# Tuning a nanobody against muconolactone Delta-isomerase

The target was muconolactone Delta-isomerase from Actinomycetota.

Target sequence: MSMMEFMVLIKNTFPATGDKELLAKLTKEESARASVLADSGTIKKIWRRPGQKSNVGIWSALDATELHQAIASLPFFPWLEIEVWPLAEHPNDPKRYGDLK

Starting nanobody, numbered sequentially along the chain: QVQLVETGGGLVQAGGSLRLSCAASGSGVSENNFGWFRQAPGKEREFVATIGARGRTTYYADSVKGRFTISRDNGKNMVYLQMHSLKPEDTAIYYCAARRGLLTTDAEQYHYWGQGTQVTVSS

All structures and mutation effects here were computed, not measured by experiment.

## CDR3 and the edges of the interface

The first step tested Arg99→Lys + Arg100→Glu, which was predicted to hurt binding badly. In the starting design, our initial reference, Arg99 formed a salt bridge with the target's Glu66, while Arg100 rested against target Met3, near the like-charged Lys44. Reversing that charge might have eased repulsion, but the variant had no reliable pose to inspect.

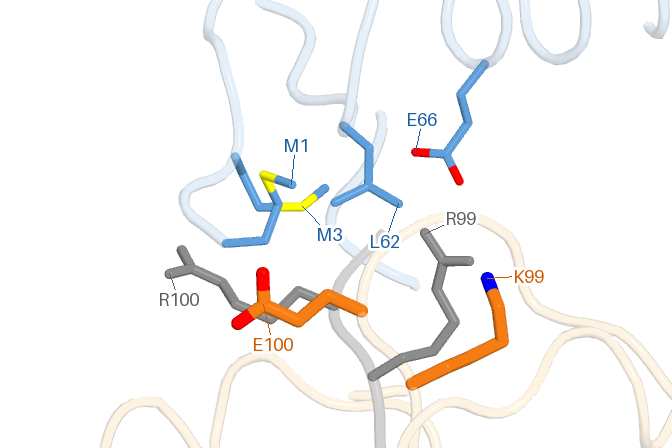
Arg99→Lys + Arg100→Glu near target Met3 and Glu66, with old side chains gray, new ones orange and target residues blue. Only one of the repeated predictions is pictured each time, with dashes for its possible hydrogen bonds; the discussion ignores those that don't recur across predictions.

Glu31→Gln + His111→Tyr behaved as a compromised binder in the model. Glu31 had only grazed the target's Ser40, and His111 had leaned on its Met1. The bulkier tyrosine may have fitted poorly, though the variant's placement was too uncertain to tell.

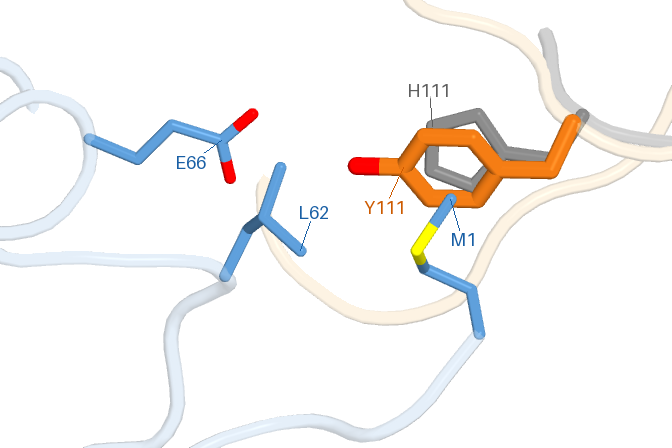
His111→Tyr beside target Met1, Leu62 and Glu66.

Set against the reference, Arg99→Phe + Leu103→Ser was predicted to bind far more weakly. Phenylalanine offered no charge for the target's Glu66, and serine removed a hydrophobic side chain that had brushed target Val36 and Ser40. No dependable complex emerged.

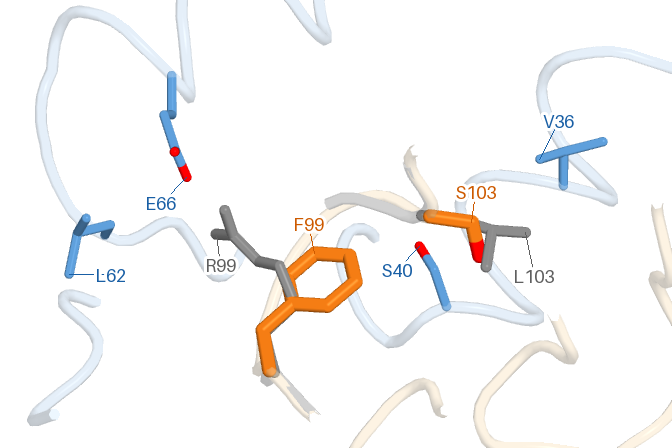
Arg99→Phe + Leu103→Ser overlaid on the earlier pose, with target Val36, Ser40 and Glu66.

Predicted binding fell after Ala53→Tyr + Tyr59→Met. Ala53 had made a backbone-to-backbone hydrogen bond with target Asp39 and sat against Ser40, whereas Tyr59 had scarcely reached target Val36. The new pose was unresolved, but an aromatic ring so near the target's backbone could have caused crowding.

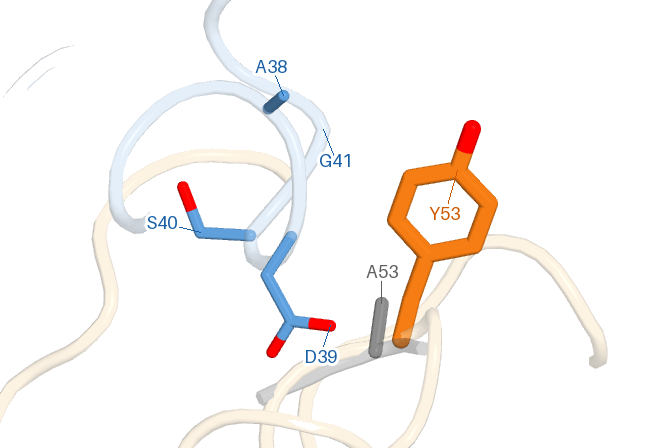
Ala53→Tyr beside target Asp39, Ser40 and Gly41.

Against the reference, Arg100→Gly + Tyr112→Glu was predicted to make a much poorer binder. Glycine removed the side chain lying on target Met3, and glutamate replaced a tyrosine hydrogen-bonded to the backbone of target Met1. Both changes threatened the hold on the target's N terminus, and the model found no convincing fit.

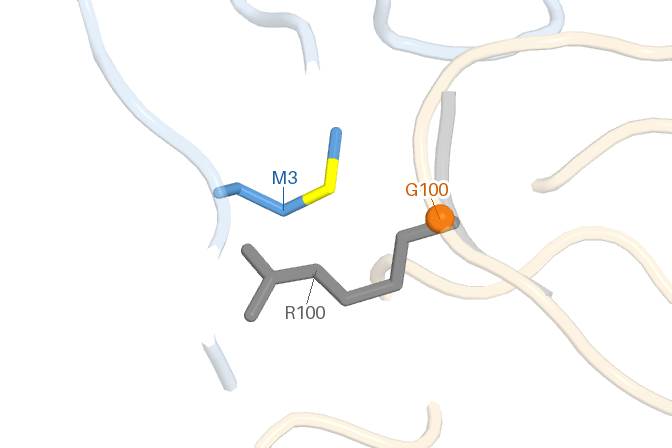
Arg100→Gly next to target Met3.

## Around the target's Ser40 and Thr42

Adding Glu31→Lys + Gly101→Thr was expected to tighten binding, and this variant became the reference. Lys31 merely skimmed target Ser40, as glutamate had. Thr101 kept glycine's backbone hydrogen bonds to target Ser40 and Thr42, added a backbone-to-backbone bond with Ser40, and nestled against Met3, Thr42, Ser60 and Ala61. A compact side chain filling empty space was a plausible explanation, although the charge reversal at 31 could also have contributed.

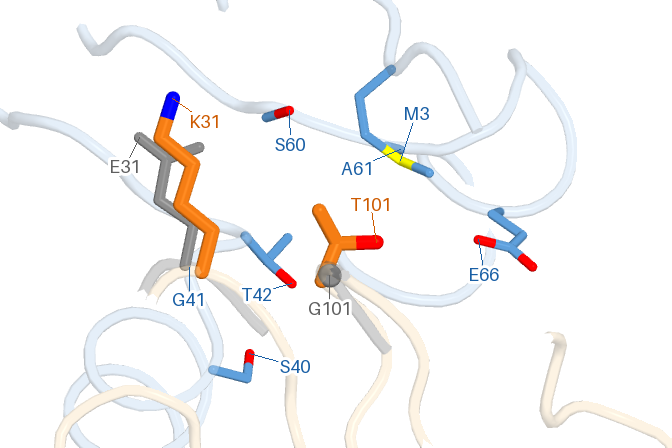
Glu31→Lys + Gly101→Thr with target Met3, Ser40, Thr42, Ser60 and Ala61.

Next came Arg54→Asn + Thr101→Arg, which sharply hurt predicted binding. Arg54 had lain against target Asp39, their backbones hydrogen-bonded. Asparagine removed a positive charge near that acid, and arginine was probably too long for threonine's niche. The variant could not be placed with confidence.

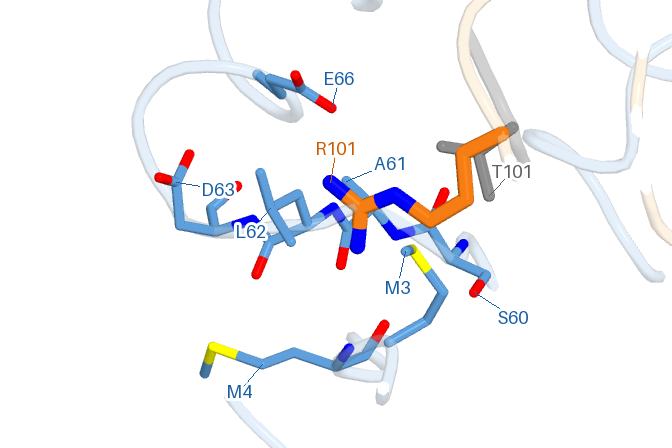
Thr101→Arg overlaid on the earlier pose, near target Met3, Ser60, Ala61 and Glu66.

Asn33→Lys + Gly52→Lys behaved as a severely compromised binder in the calculation. Asn33 had pressed against target Ser40 and hydrogen-bonded to its backbone, while Gly52 had just reached target Asp39. Lysines might seem natural partners for an aspartate, but no credible pose resulted, perhaps for lack of room.

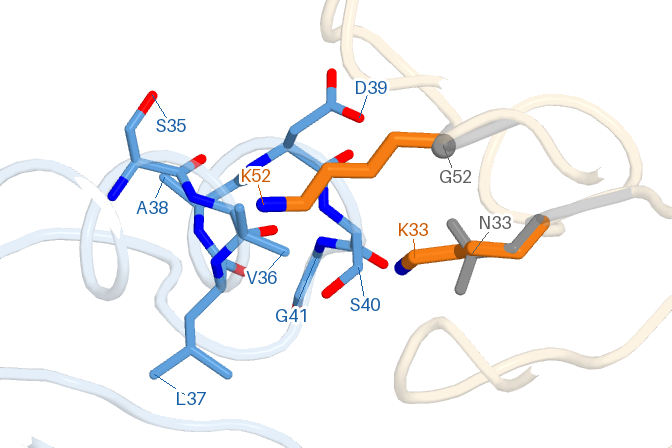
Asn33→Lys + Gly52→Lys overlaid on the earlier pose, along target Ser35 to Gly41.

The Lys31→Arg + Thr101→Gly variant was a far weaker predicted binder than the reference, with no settled pose. Position 31 stayed positive, while glycine gave up the side chain nestled among target Met3, Thr42, Ser60 and Ala61. This was consistent with threonine mattering, but the starting design had docked with glycine there, so Arg31 may have played a part.

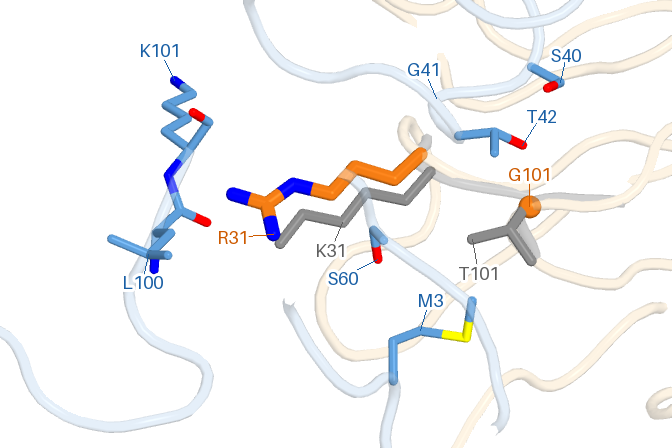
Lys31→Arg + Thr101→Gly with target Met3, Ser40, Thr42 and Ser60.

## CDR2 and the helix carrying Asp39

Computed binding dropped steeply after Arg56→Leu + Thr57→Leu. Both original residues had hydrogen-bonded to target Asp39 through their backbones, and Thr57 had also bonded through its hydroxyl while touching target Val36. The leucines offered neither charge nor hydroxyl to the carboxylate, which may explain why no clear pose formed.

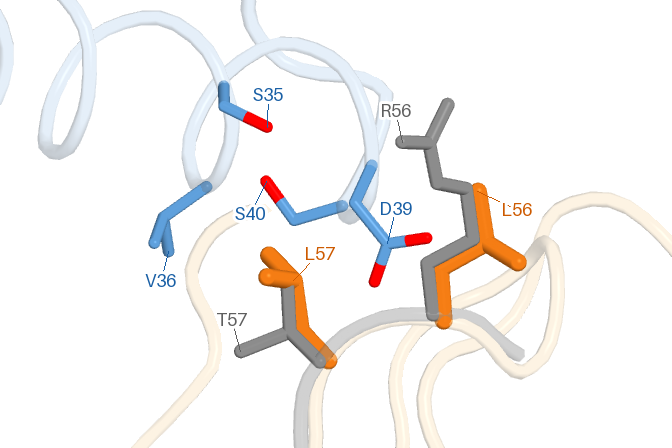
Arg56→Leu + Thr57→Leu overlaid on the earlier pose, beside target Val36 and Asp39.

Against the reference, Asn32→Gln + Gly52→Ala was predicted to make a better binder, and both mutations were carried forward. Position 32 had no consistent target contact before or after. Ala52 fitted against target Asp39 and Ser40, where glycine had hardly touched Asp39. A methyl group seemed to suit a gap that lysine may have overfilled, though an indirect effect of Gln32 remained possible.

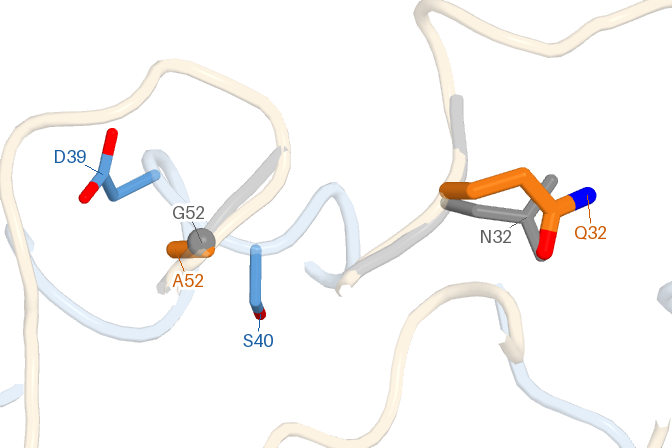
Asn32→Gln + Gly52→Ala with target Asp39 and Ser40.

Adding Asn33→His + Thr57→Lys was expected to weaken binding greatly. It replaced the short polar side chains bonded to the target's Ser40 backbone and to Asp39. Histidine and lysine can donate hydrogen bonds too, but their size probably spoiled the geometry, and the binding mode was left uncertain.

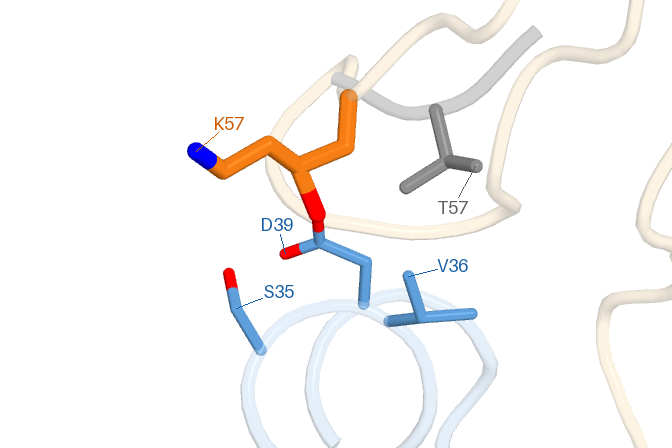
Thr57→Lys near target Ser35, Val36 and Asp39.

When Ala52→Gly + Arg99→Lys was evaluated, predicted binding suffered heavily. Lys99 kept the salt bridge to target Glu66, but Gly52 retained only a glancing contact with target Asp39. The binder's Arg56 lost its packing on Asp39, and Thr101 lost its contact with target Gly41 and its backbone bond to Thr42. New contacts from the binder's Thr101, Leu102 and Leu103 to target Glu66, Ala70 and Ser40, respectively, apparently did not compensate.

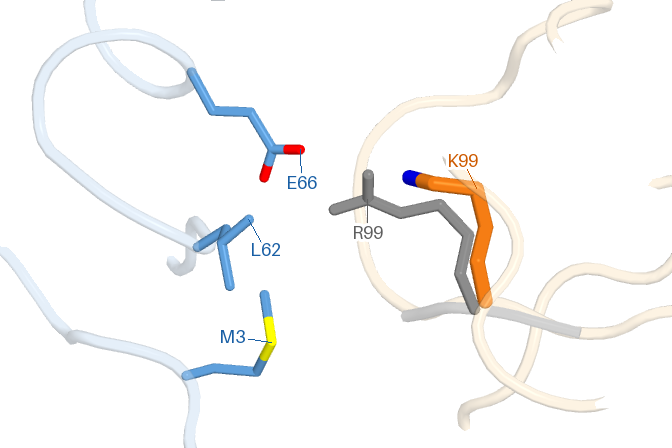
Arg99→Lys with target Met3, Leu62 and Glu66.

Arg54→Ile + Arg100→Lys behaved as a much poorer binder in the model. Ile54 preserved the backbone bond and packing with target Asp39, and Lys100 still rested on target Met3, so the mutated positions explained little. Nearby, however, the binder's Ala52 lost contact with target Ser40, and Arg56 lost its bond and packing with Asp39, suggesting a loosened CDR2.

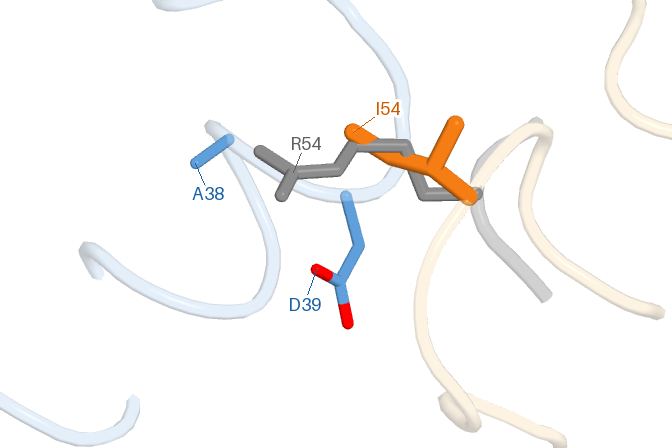
Arg54→Ile beside target Ala38 and Asp39.

Compared with the reference, Gly55→Met + Thr57→Tyr was a far weaker predicted binder. Gly55 had made only slight contact with target Asp39, but its flexibility may have helped the loop turn. Tyrosine kept a hydroxyl at 57, though much farther from the backbone than threonine's. No trustworthy pose was found.

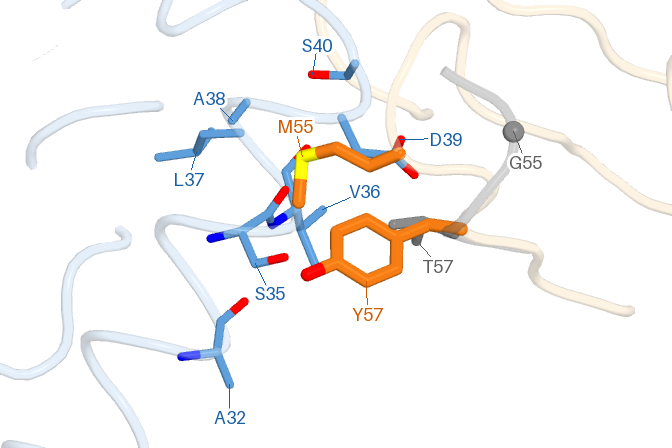
Gly55→Met + Thr57→Tyr overlaid on the earlier pose, along the target helix containing Val36 and Asp39.

Modelled binding was greatly reduced after Ala53→Pro + Thr57→Val, and the pose became indeterminate. Valine matched threonine's shape but lacked the hydroxyl bonded to target Asp39. Proline removed the backbone NH and constrained a position whose backbone had paired with that same aspartate. Either change could have been responsible.

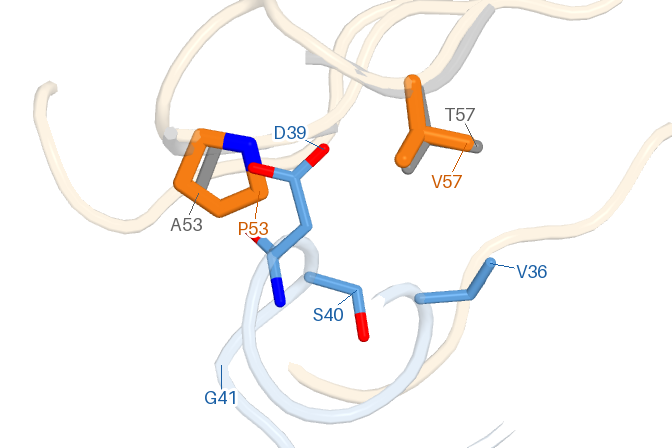
Ala53→Pro + Thr57→Val overlaid on the earlier pose, with target Val36, Asp39 and Ser40.

Thr57→Met + Leu102→Glu was predicted to leave the binder far behind the reference. Methionine could not supply threonine's hydroxyl bond to target Asp39. Leu102 had lightly touched target Thr42 and Glu66, so glutamate there risked charge repulsion, though no firm pose was available to confirm it.

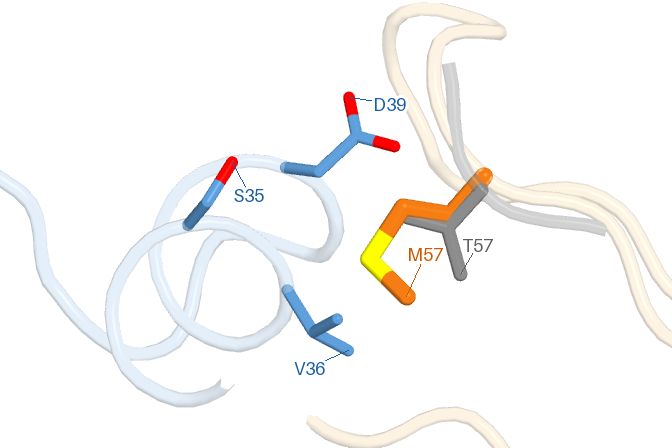
Thr57→Met overlaid on the earlier pose, near target Ser35, Val36 and Asp39.

Adding Ala53→Pro + Thr57→Ile was expected to make binding much weaker. Isoleucine offered more hydrophobic surface toward target Val36, but again no hydroxyl for Asp39, and the variant did not dock reliably. Because the proline was also present, this step could not isolate position 57.

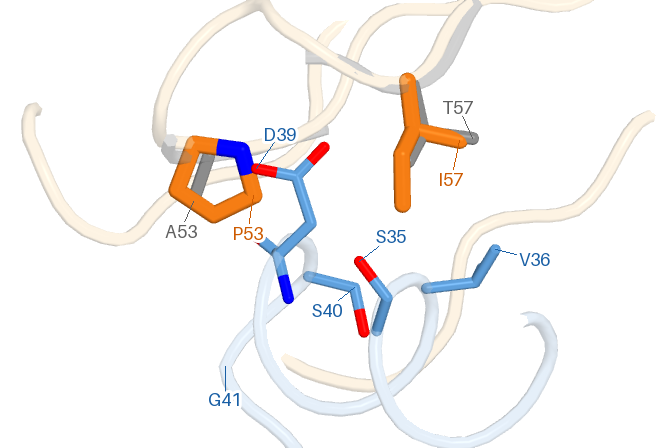
Ala53→Pro + Thr57→Ile overlaid on the earlier pose, with target Val36, Asp39 and Ser40.

## Glu66 and the target's N terminus

Evaluating Arg99→His + His111→Arg showed a large loss in predicted binding. Shorter and mostly uncharged, histidine was an unlikely substitute in the salt bridge to target Glu66, while arginine displaced the ring resting on target Met1. Swapping the two residues yielded no well-defined complex.

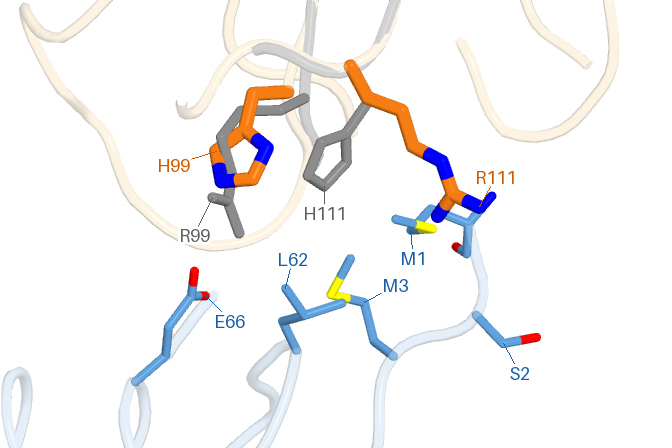
Arg99→His + His111→Arg overlaid on the earlier pose, with target Met1, Met3 and Glu66.

## What this target wants

The best design carried Glu31→Lys + Asn32→Gln + Gly52→Ala + Gly101→Thr. It was predicted to bind far better than the start, with moderate confidence in its interface.

Final sequence: QVQLVETGGGLVQAGGSLRLSCAASGSGVSKQNFGWFRQAPGKEREFVATIAARGRTTYYADSVKGRFTISRDNGKNMVYLQMHSLKPEDTAIYYCAARRTLLTTDAEQYHYWGQGTQVTVSS

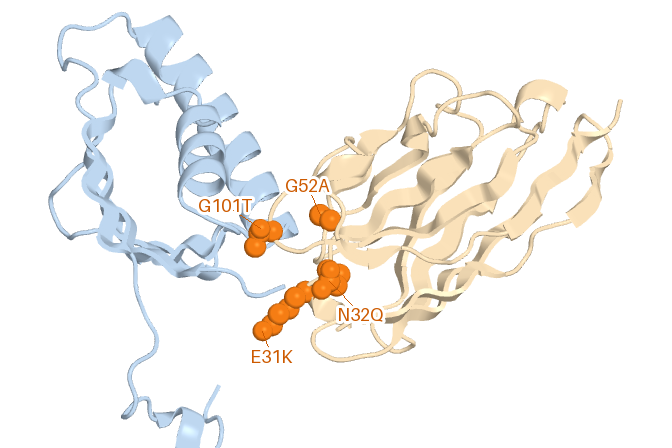
The final complex, with the target pale blue, the binder pale orange and side chains that differ from the start as orange spheres.

The predictions favored a close grip on the target's Asp39 and Ser40. In the binder, that meant backbone hydrogen bonds from Ala53, Arg54 and Arg56, and short polar side chains at Asn33 and Thr57. They also favored small space-filling residues: alanine at 52, against Asp39 and Ser40, and threonine at 101, among target Met3, Gly41, Thr42, Ser60 and Ala61. The binder's Arg99 supplied a positive charge for target Glu66, while Arg100, His111 and Tyr112 held target Met3 and Met1. Lys31 and Gln32 had no clear direct role.

The predictions disfavored long or bulky side chains at binder positions 33, 52, 53 and 101, proline at 53, and every tested replacement of Thr57. Even lysine at 99 or 100 appeared only in much weaker predicted binders. Since all mutations came in pairs, these preferences remain inferences, but they point toward preserving the hydrogen-bond network and filling the gaps beside it with small side chains.